Client: The target is a reverse transcriptase RNase H-like domain-containing protein from Austropuccinia psidii MF-1: MTDFKLPFKLYIDASGDGLGAALHQVQTLNDKPVEGPICFISRQIKPAESRHGASQMECLCLFWASGRLNYFLEGCVFKVITDCTTVKSLSNMKRPNRHILKWKIAIQEYRGNMTIVHKDGNIH

The starting binder is this nanobody: QVQLQESGGGLVQAGGSLRLSCAASGRIFTINYAGWYRQAPGKERELVATIRADDSTNYADSVRGRFTIARDNAKNTVYLQMNSLNPEDTAVYYCNAHIRLAGELFAEEYWGQGTQVTVSS

Folding the sequences together gives this model.
């Protein structure tokens, strides 16, 4: 069950082999907060993507996941839960390459609704 | 750095009213989302009310019709007006806000330290 009035949680994870994302939402059921899954997506990285460092891979994952899940995320508040804080550095990155710049531009549509949270600080 | 400061808690008789305030300080560009949560002893923290950047609101069923969330963007402050209080509303109330600082692309989540609300019968 999805309630577009409530925030989403977008868990992202990038590995050397692939990109993954899980979309969740916390709703009140029987007067208790219950976090439930909405959907899961994954893909293998492309050969050209295997050269990215860990920080670039996490940024790629965010770019990919937000695009794939735009139906849910467009106009909605959401947290991005990540174990890699380098995603936060997109705004402060000096001299980004063309890939990073393209990813940064693409996710700007969400900037008014997106909150980055390290997984250790994700408490509901 | 952002700090959230709650105020307005205290002791009140059943049927009474309180107004909680949550003031955000720092180089704030936007408050994307804010809310109030509460936690009674031995219970899980629960959502009470939320307000989005477009002023749309949401309330827990247990407080709907009695509590009103609002904000003042000029003061970077979020309010919770609590009317018709009953002893089951007794809890520590926490302010939560998702705030984007000037010059930042993304918002970050902040929590206040909490303010005690006690409703006596």
């Amino acid at each position: 069950m999805t309630d577009f009035k409530l925030p989403f949680k977008l868990y992202i994870d990038a590995s050397g082999d692939g990109l993954g994302a899980a979309l969740h939402q916390v709703q009140t059921l029987n007067d208790k907060p219950v976090e439930g899954p909405i959907c899961f997506i994954s893909r293998q990285i492309k050969p050209a993507e295997s050269r990215h460092g860990a920080s670039q891979m996490e940024c790629l994952c965010l770019f990919w996941a937000s695009g794939r899940l735009n139906y849910f995320l467009e106009g909605c508040v959401f947290k991005v839960i990540t174990d890699c804080t380098t995603v936060k550095s997109l705004s402060n990155m000096k001299r980004p390459n063309r890939h990073i710049l393209k990813w940064k531009i693409a996710i700007q549509e969400y900037r008014g609704n997106m909150t980055i949270v390290h997984k250790d600080g994700n408490i509901h | 750095q952002v700090q959230l400061q709650e105020s307005g808690g205290g002791l009140v008789q059943a049927g009474g009213s309180l107004r909680l305030s949550c003031a955000a300080s720092g180089r704030i560009f936007t408050i994307n989302y804010a809310g109030w949560y509460r936690q009674a002893p031995g219970k899980e923290r629960e959502l009470v009310a939320t307000i989005r950047a477009d002023d749309s609101t949401n309330y827990a069923d247990s407080v709907r019709g009695r509590f009103t969330i609002a904000r003042d963007n000029a003061k970077n402050t979020v309010y919770l007006q609590m009317n018709s209080l009953n002893p089951e509303d007794t809890a520590v109330y926490y302010c939560n806000a998702h705030i984007r600082l000037a010059g930042e692309l993304f918002a970050e989540e902040y929590w206040g330290q909490g303010t005690q609300v006690t409703v006596s019968s």

Where do they meet?

Consultant: Mainly along the target strand from Met114 to Val117, the neighboring Lys79, and helices carrying Lys88 and Arg111. In the binder's CDR3 loop, Ala107 pairs with the strand's backbone, Phe106 rests among hydrophobic residues, and Glu108 and Glu109 form salt bridges to the lysines. Numbering is sequential along each chain, not an antibody scheme. All structures and binding changes here are computed, not measured.

Client: What does Asn32→Glu/Tyr33→Asp do in CDR1?

Consultant: It is predicted to be deleterious. In the parent, meaning the best design so far, Asn32 hydrogen-bonds to the backbone of target Arg111 and Gly112, while Tyr33 lies against target Pro7 and Val77. The variant has no reliable pose. Two carboxylates may suit this partly nonpolar patch poorly, but neither can be blamed alone.

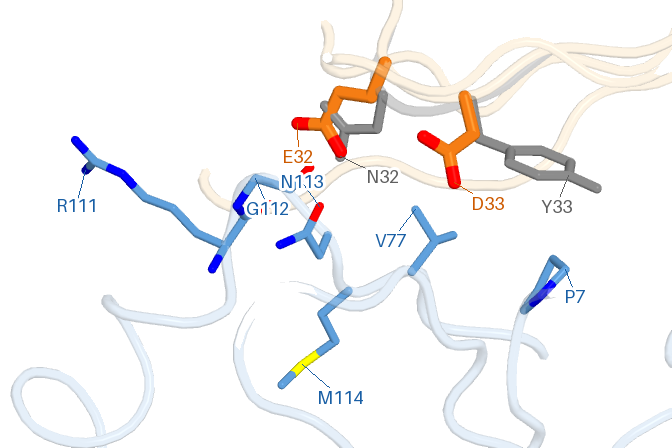
Asn32→Glu/Tyr33→Asp overlaid on the parent's pose near target Pro7, Val77, Arg111 and Gly112, with old side chains gray, new ones orange and target residues blue. The close-ups each come from a single predicted structure, whose polar contacts are dashed; the discussion ignores those that don't recur across predictions.

Client: And His98→Ser, in CDR3?

Consultant: Predicted affinity rises, and this becomes the parent. Histidine touches target Lys79 and Thr115, hydrogen-bonding to the latter; serine keeps just the Thr115 interactions. The pose shifts, bringing binder Glu109 against target Val117 while a few contacts elsewhere lapse. The smaller residue may let the loop settle better along the strand.

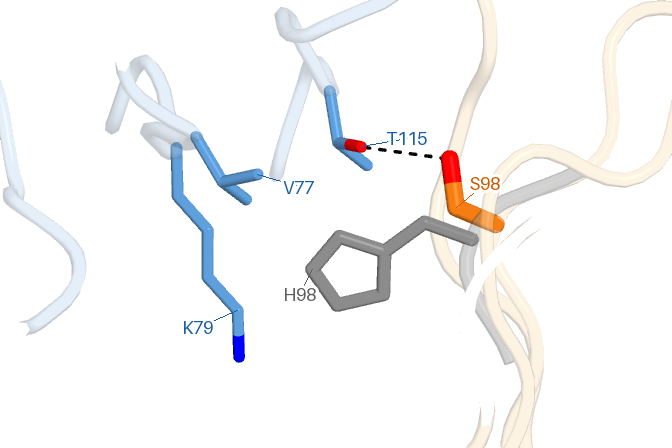
His98→Ser beside target Val77, Lys79 and Thr115.

Client: What about Ser98→Glu/Ala107→Gly?

Consultant: Predicted affinity falls sharply. The parent's Ser98 hydrogen-bonds to target Thr115 and its Ala107 to the backbone of target Ile116, whereas the variant cannot be placed with confidence. Glutamate may crowd the strand, and glycine may loosen the loop.

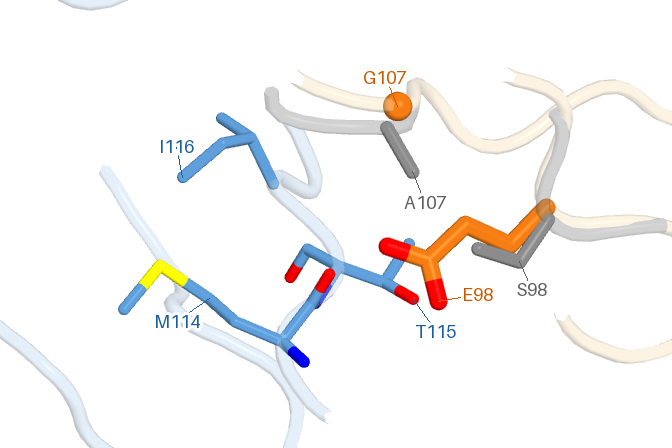
Ser98→Glu/Ala107→Gly overlaid on the parent's pose, with target Met114, Thr115 and Ile116.

Client: How does Ala53→Asn fare in CDR2?

Consultant: It is predicted to be neutral. Neither residue makes a lasting contact with the target, and alanine stays.

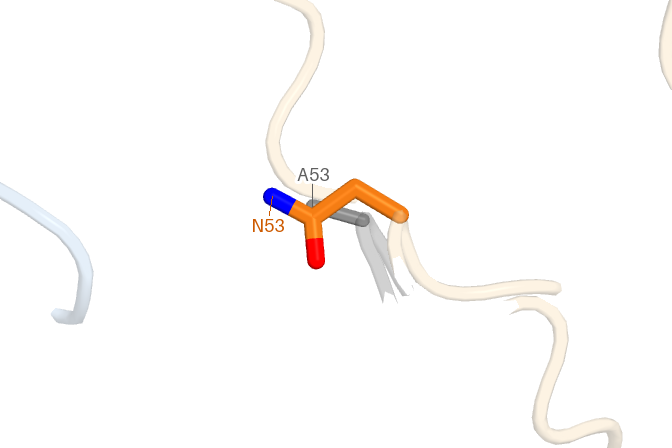
Ala53→Asn, with no target residue close enough to draw.

Client: And Asn96→Arg, at the base of CDR3?

Consultant: This mutation is predicted to be deleterious. Asn96 has no stable target contact and the variant's pose is uncertain, so contacts do not explain the loss.

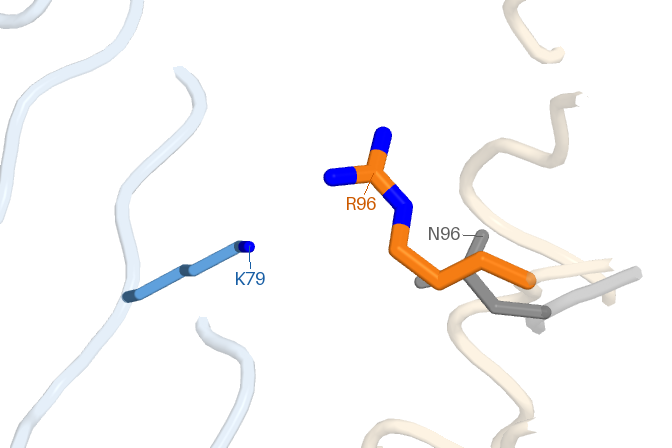
Asn96→Arg near target Lys79.

Client: What happens with Ser98→Asp/Leu101→Pro?

Consultant: Predicted affinity falls steeply, and no dependable pose emerges. Aspartate may disturb serine's hydrogen bond to target Thr115. Leu101 does not engage the target, but proline there could distort CDR3. The two effects cannot be separated.

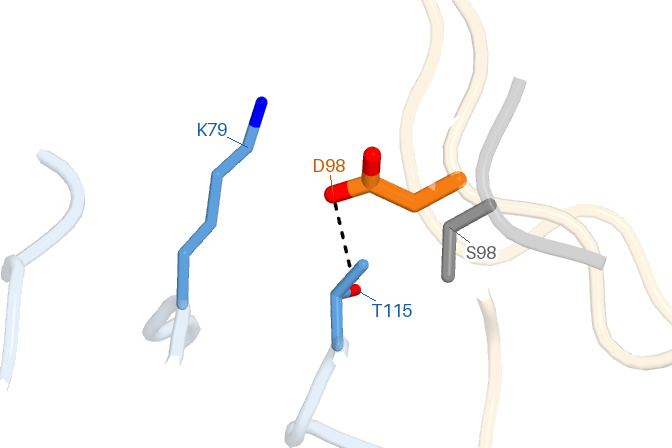
The Ser98→Asp mutation, with target Lys79 and Thr115.

Client: What about Glu104→Trp, further along CDR3?

Consultant: It is predicted to be deleterious. Glutamate hydrogen-bonds to target Ser91, while tryptophan leans on Lys88, Ser91 and Asn92 of that helix. Packing against this polar surface apparently does not repay losing the bond and the negative charge.

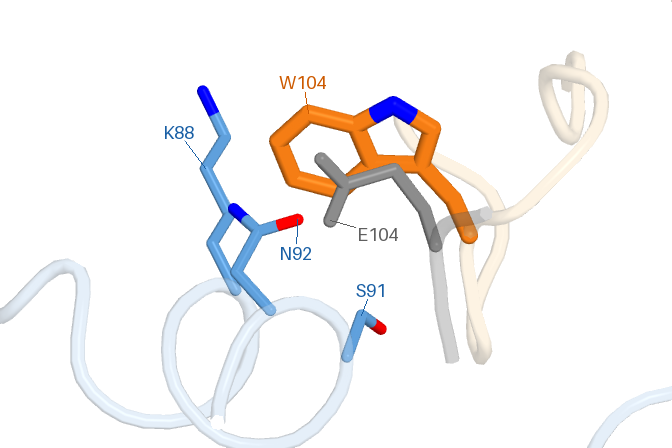
Glu104→Trp beside target Lys88, Ser91 and Asn92.

Client: And Glu108→Tyr, in the same loop?

Consultant: The mutation is predicted to be beneficial and is carried forward. The salt bridge to target Lys88 goes, but tyrosine still lies along that lysine and also reaches target Ile116. Covering the nonpolar surface between helix and strand seems worth more than the charge pair.

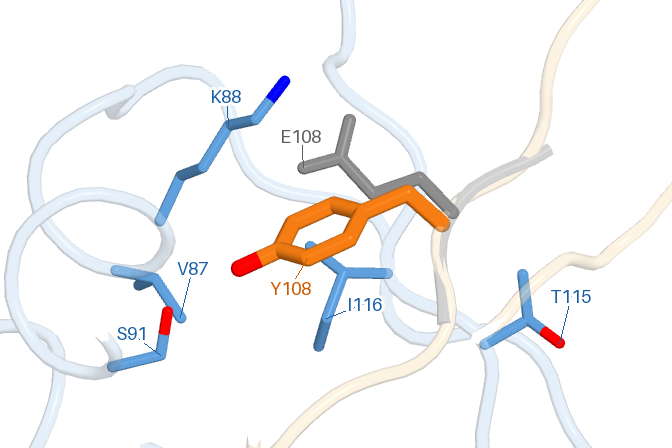
Glu108→Tyr with target Lys88, Ile116 and their neighbors.

Client: What does Asn32→Ile do?

Consultant: Predicted affinity rises, giving a new parent. Asn32 by now only grazes the target, whereas isoleucine sits against the target loop at Gly112 and Asn113. Binder Glu104 and Leu105 also gain backbone hydrogen bonds to target Arg111, though binder Glu109 loses one to target Ile116. The benefit may therefore be partly indirect.

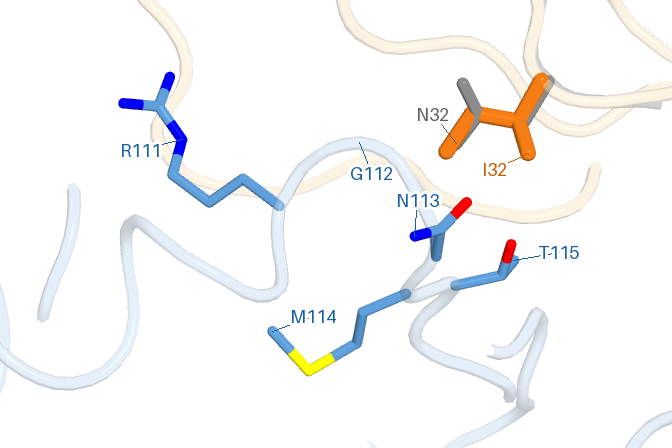
Asn32→Ile beside target Arg111 through Thr115.

Client: How about Ala53→Asn/Arg100→Leu?

Consultant: Together they are predicted to be neutral, so neither is kept. Asn53 now hydrogen-bonds to target Gly112 and Asn113, and Leu100 in CDR3 replaces a like-charge approach to target Arg111 with packing. However, binder Leu105 loses its hold on that arginine, which may cancel the gains.

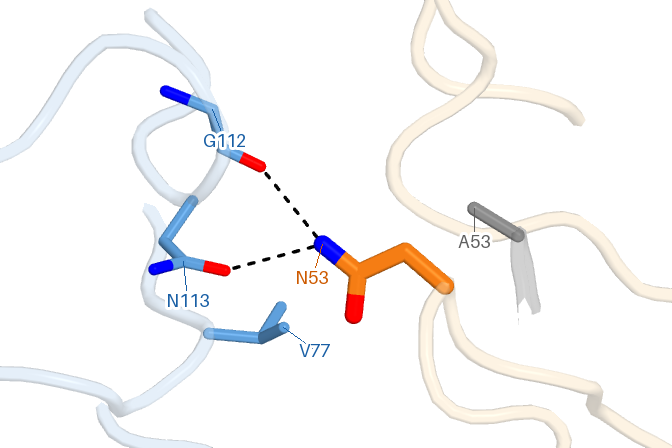
The Ala53→Asn mutation, with target Val77, Gly112 and Asn113.

Client: What does Asn96→Arg do on this parent?

Consultant: Predicted affinity falls. Where asparagine makes no steady contact, arginine puts a positive charge near target Lys79, and binder Glu104 and Leu105 lose their bonds to target Arg111. Repulsion could contribute in this pose.

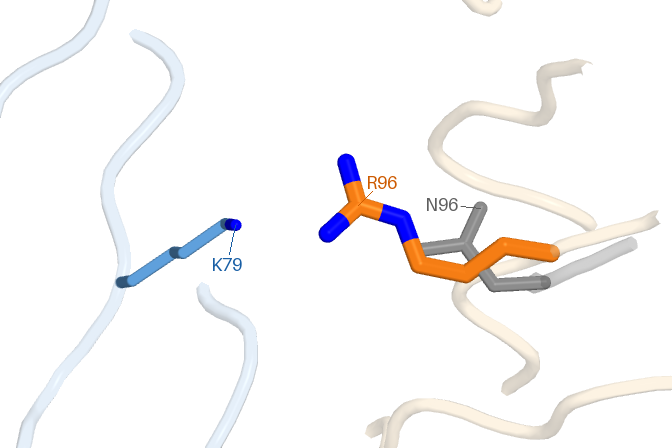
Asn96→Arg with target Lys79.

Client: And Arg52→Leu/Leu105→Trp?

Consultant: The pair is predicted to be beneficial, and both enter the parent. In CDR2, Leu52 touches target Val77 as arginine does, but without the charge. In CDR3, Trp105 keeps leucine's contacts with target Ser91, Lys104 and Arg111, trades Leu90 for Gln108, and adds a backbone hydrogen bond to Asn92. Binder Glu104 loses its bond to target Arg111. The broad ring may span the helices better, but neither mutation can be credited alone.

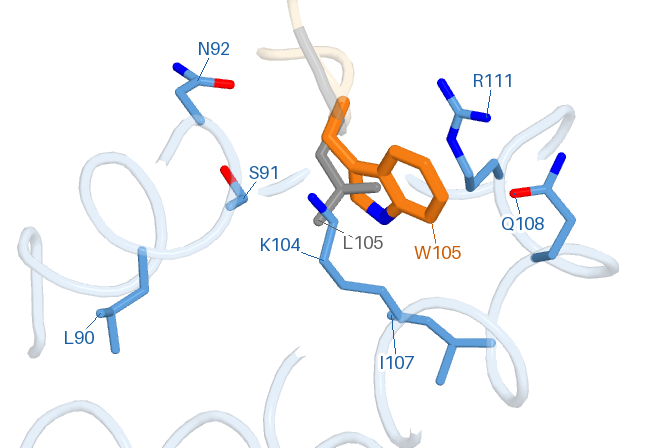
The Leu105→Trp mutation among target Ser91, Asn92, Lys104, Gln108 and Arg111.

Client: With those in place, what about Asn96→Arg?

Consultant: It is again predicted to be deleterious. Unlike asparagine, arginine touches target Phe4, and binder Glu104 regains its bond to target Arg111. These contacts do not account for the loss, so repulsion from target Lys79 cannot be the general explanation.

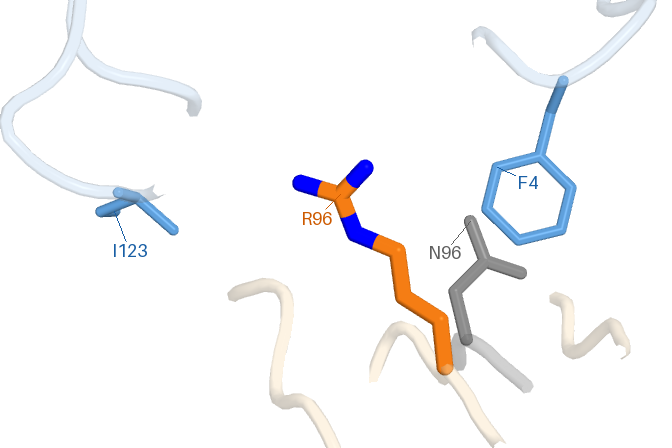
Asn96→Arg near target Phe4 and Ile123.

Client: What does Ala107→Gly do by itself?

Consultant: Predicted affinity falls a long way. Both residues make the backbone hydrogen bond to target Ile116, so the contacts give no reason. Glycine's flexibility plausibly makes the paired conformation costlier to hold.

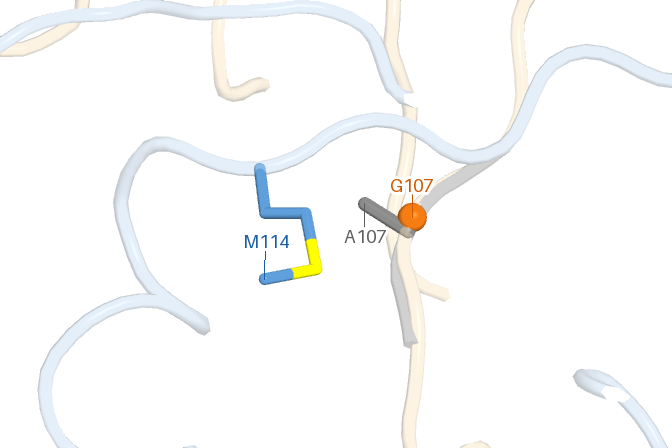
Ala107→Gly beside target Met114.

Client: And Tyr108→Trp?

Consultant: That is predicted to be strongly deleterious. Either ring contacts target Lys88 and Ile116, leaving the cause unclear; perhaps the bulkier indole fits poorly between helix and strand.

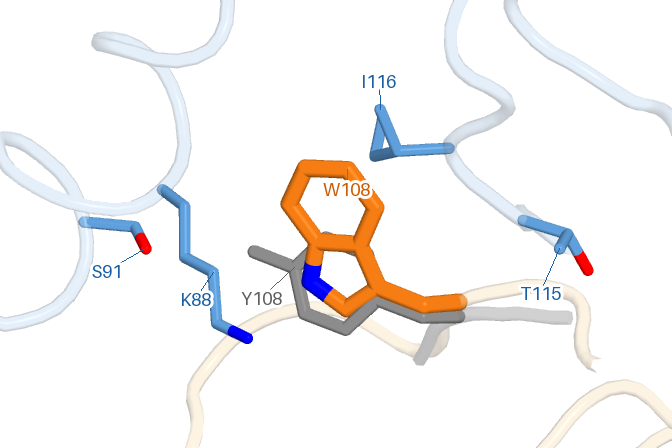
Tyr108→Trp with target Lys88, Ser91, Thr115 and Ile116.

Client: Which design comes out best?

Consultant: The one carrying Asn32→Ile/Arg52→Leu/His98→Ser/Leu105→Trp/Glu108→Tyr. It is predicted to be far better than the start, with a confidently modelled interface. Its sequence is: QVQLQESGGGLVQAGGSLRLSCAASGRIFTIIYAGWYRQAPGKERELVATILADDSTNYADSVRGRFTIARDNAKNTVYLQMNSLNPEDTAVYYCNASIRLAGEWFAYEYWGQGTQVTVSS

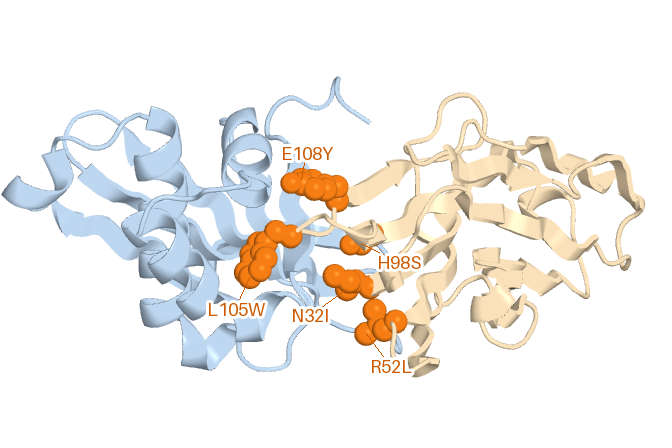
The whole final complex, with the target pale blue, the binder pale orange and side chains that differ from the start as orange spheres.

Client: So what does this target want from a binder?

Consultant: The predictions favor a CDR3 that pairs with the target backbone at Ile116 through Ala107, flanked by aromatic residues. Binder Phe106, never varied, occupies the hydrophobic patch around target Leu62, Val87, Ile107 and Met114. Tyr108 bridges helix and strand, and Trp105, favored together with Leu52, lies across the helices. They also favor a small Ser98 against target Thr115 and a nonpolar Ile32 against the target loop, while retaining binder Glu104 and the salt bridge from Glu109 to target Lys79.

In the binder, they disfavor glycine at 107, tryptophan at 104 or 108, and arginine at 96. Acidic residues at 32, 33 and 98 also look unfavorable, although that evidence comes only from double mutations.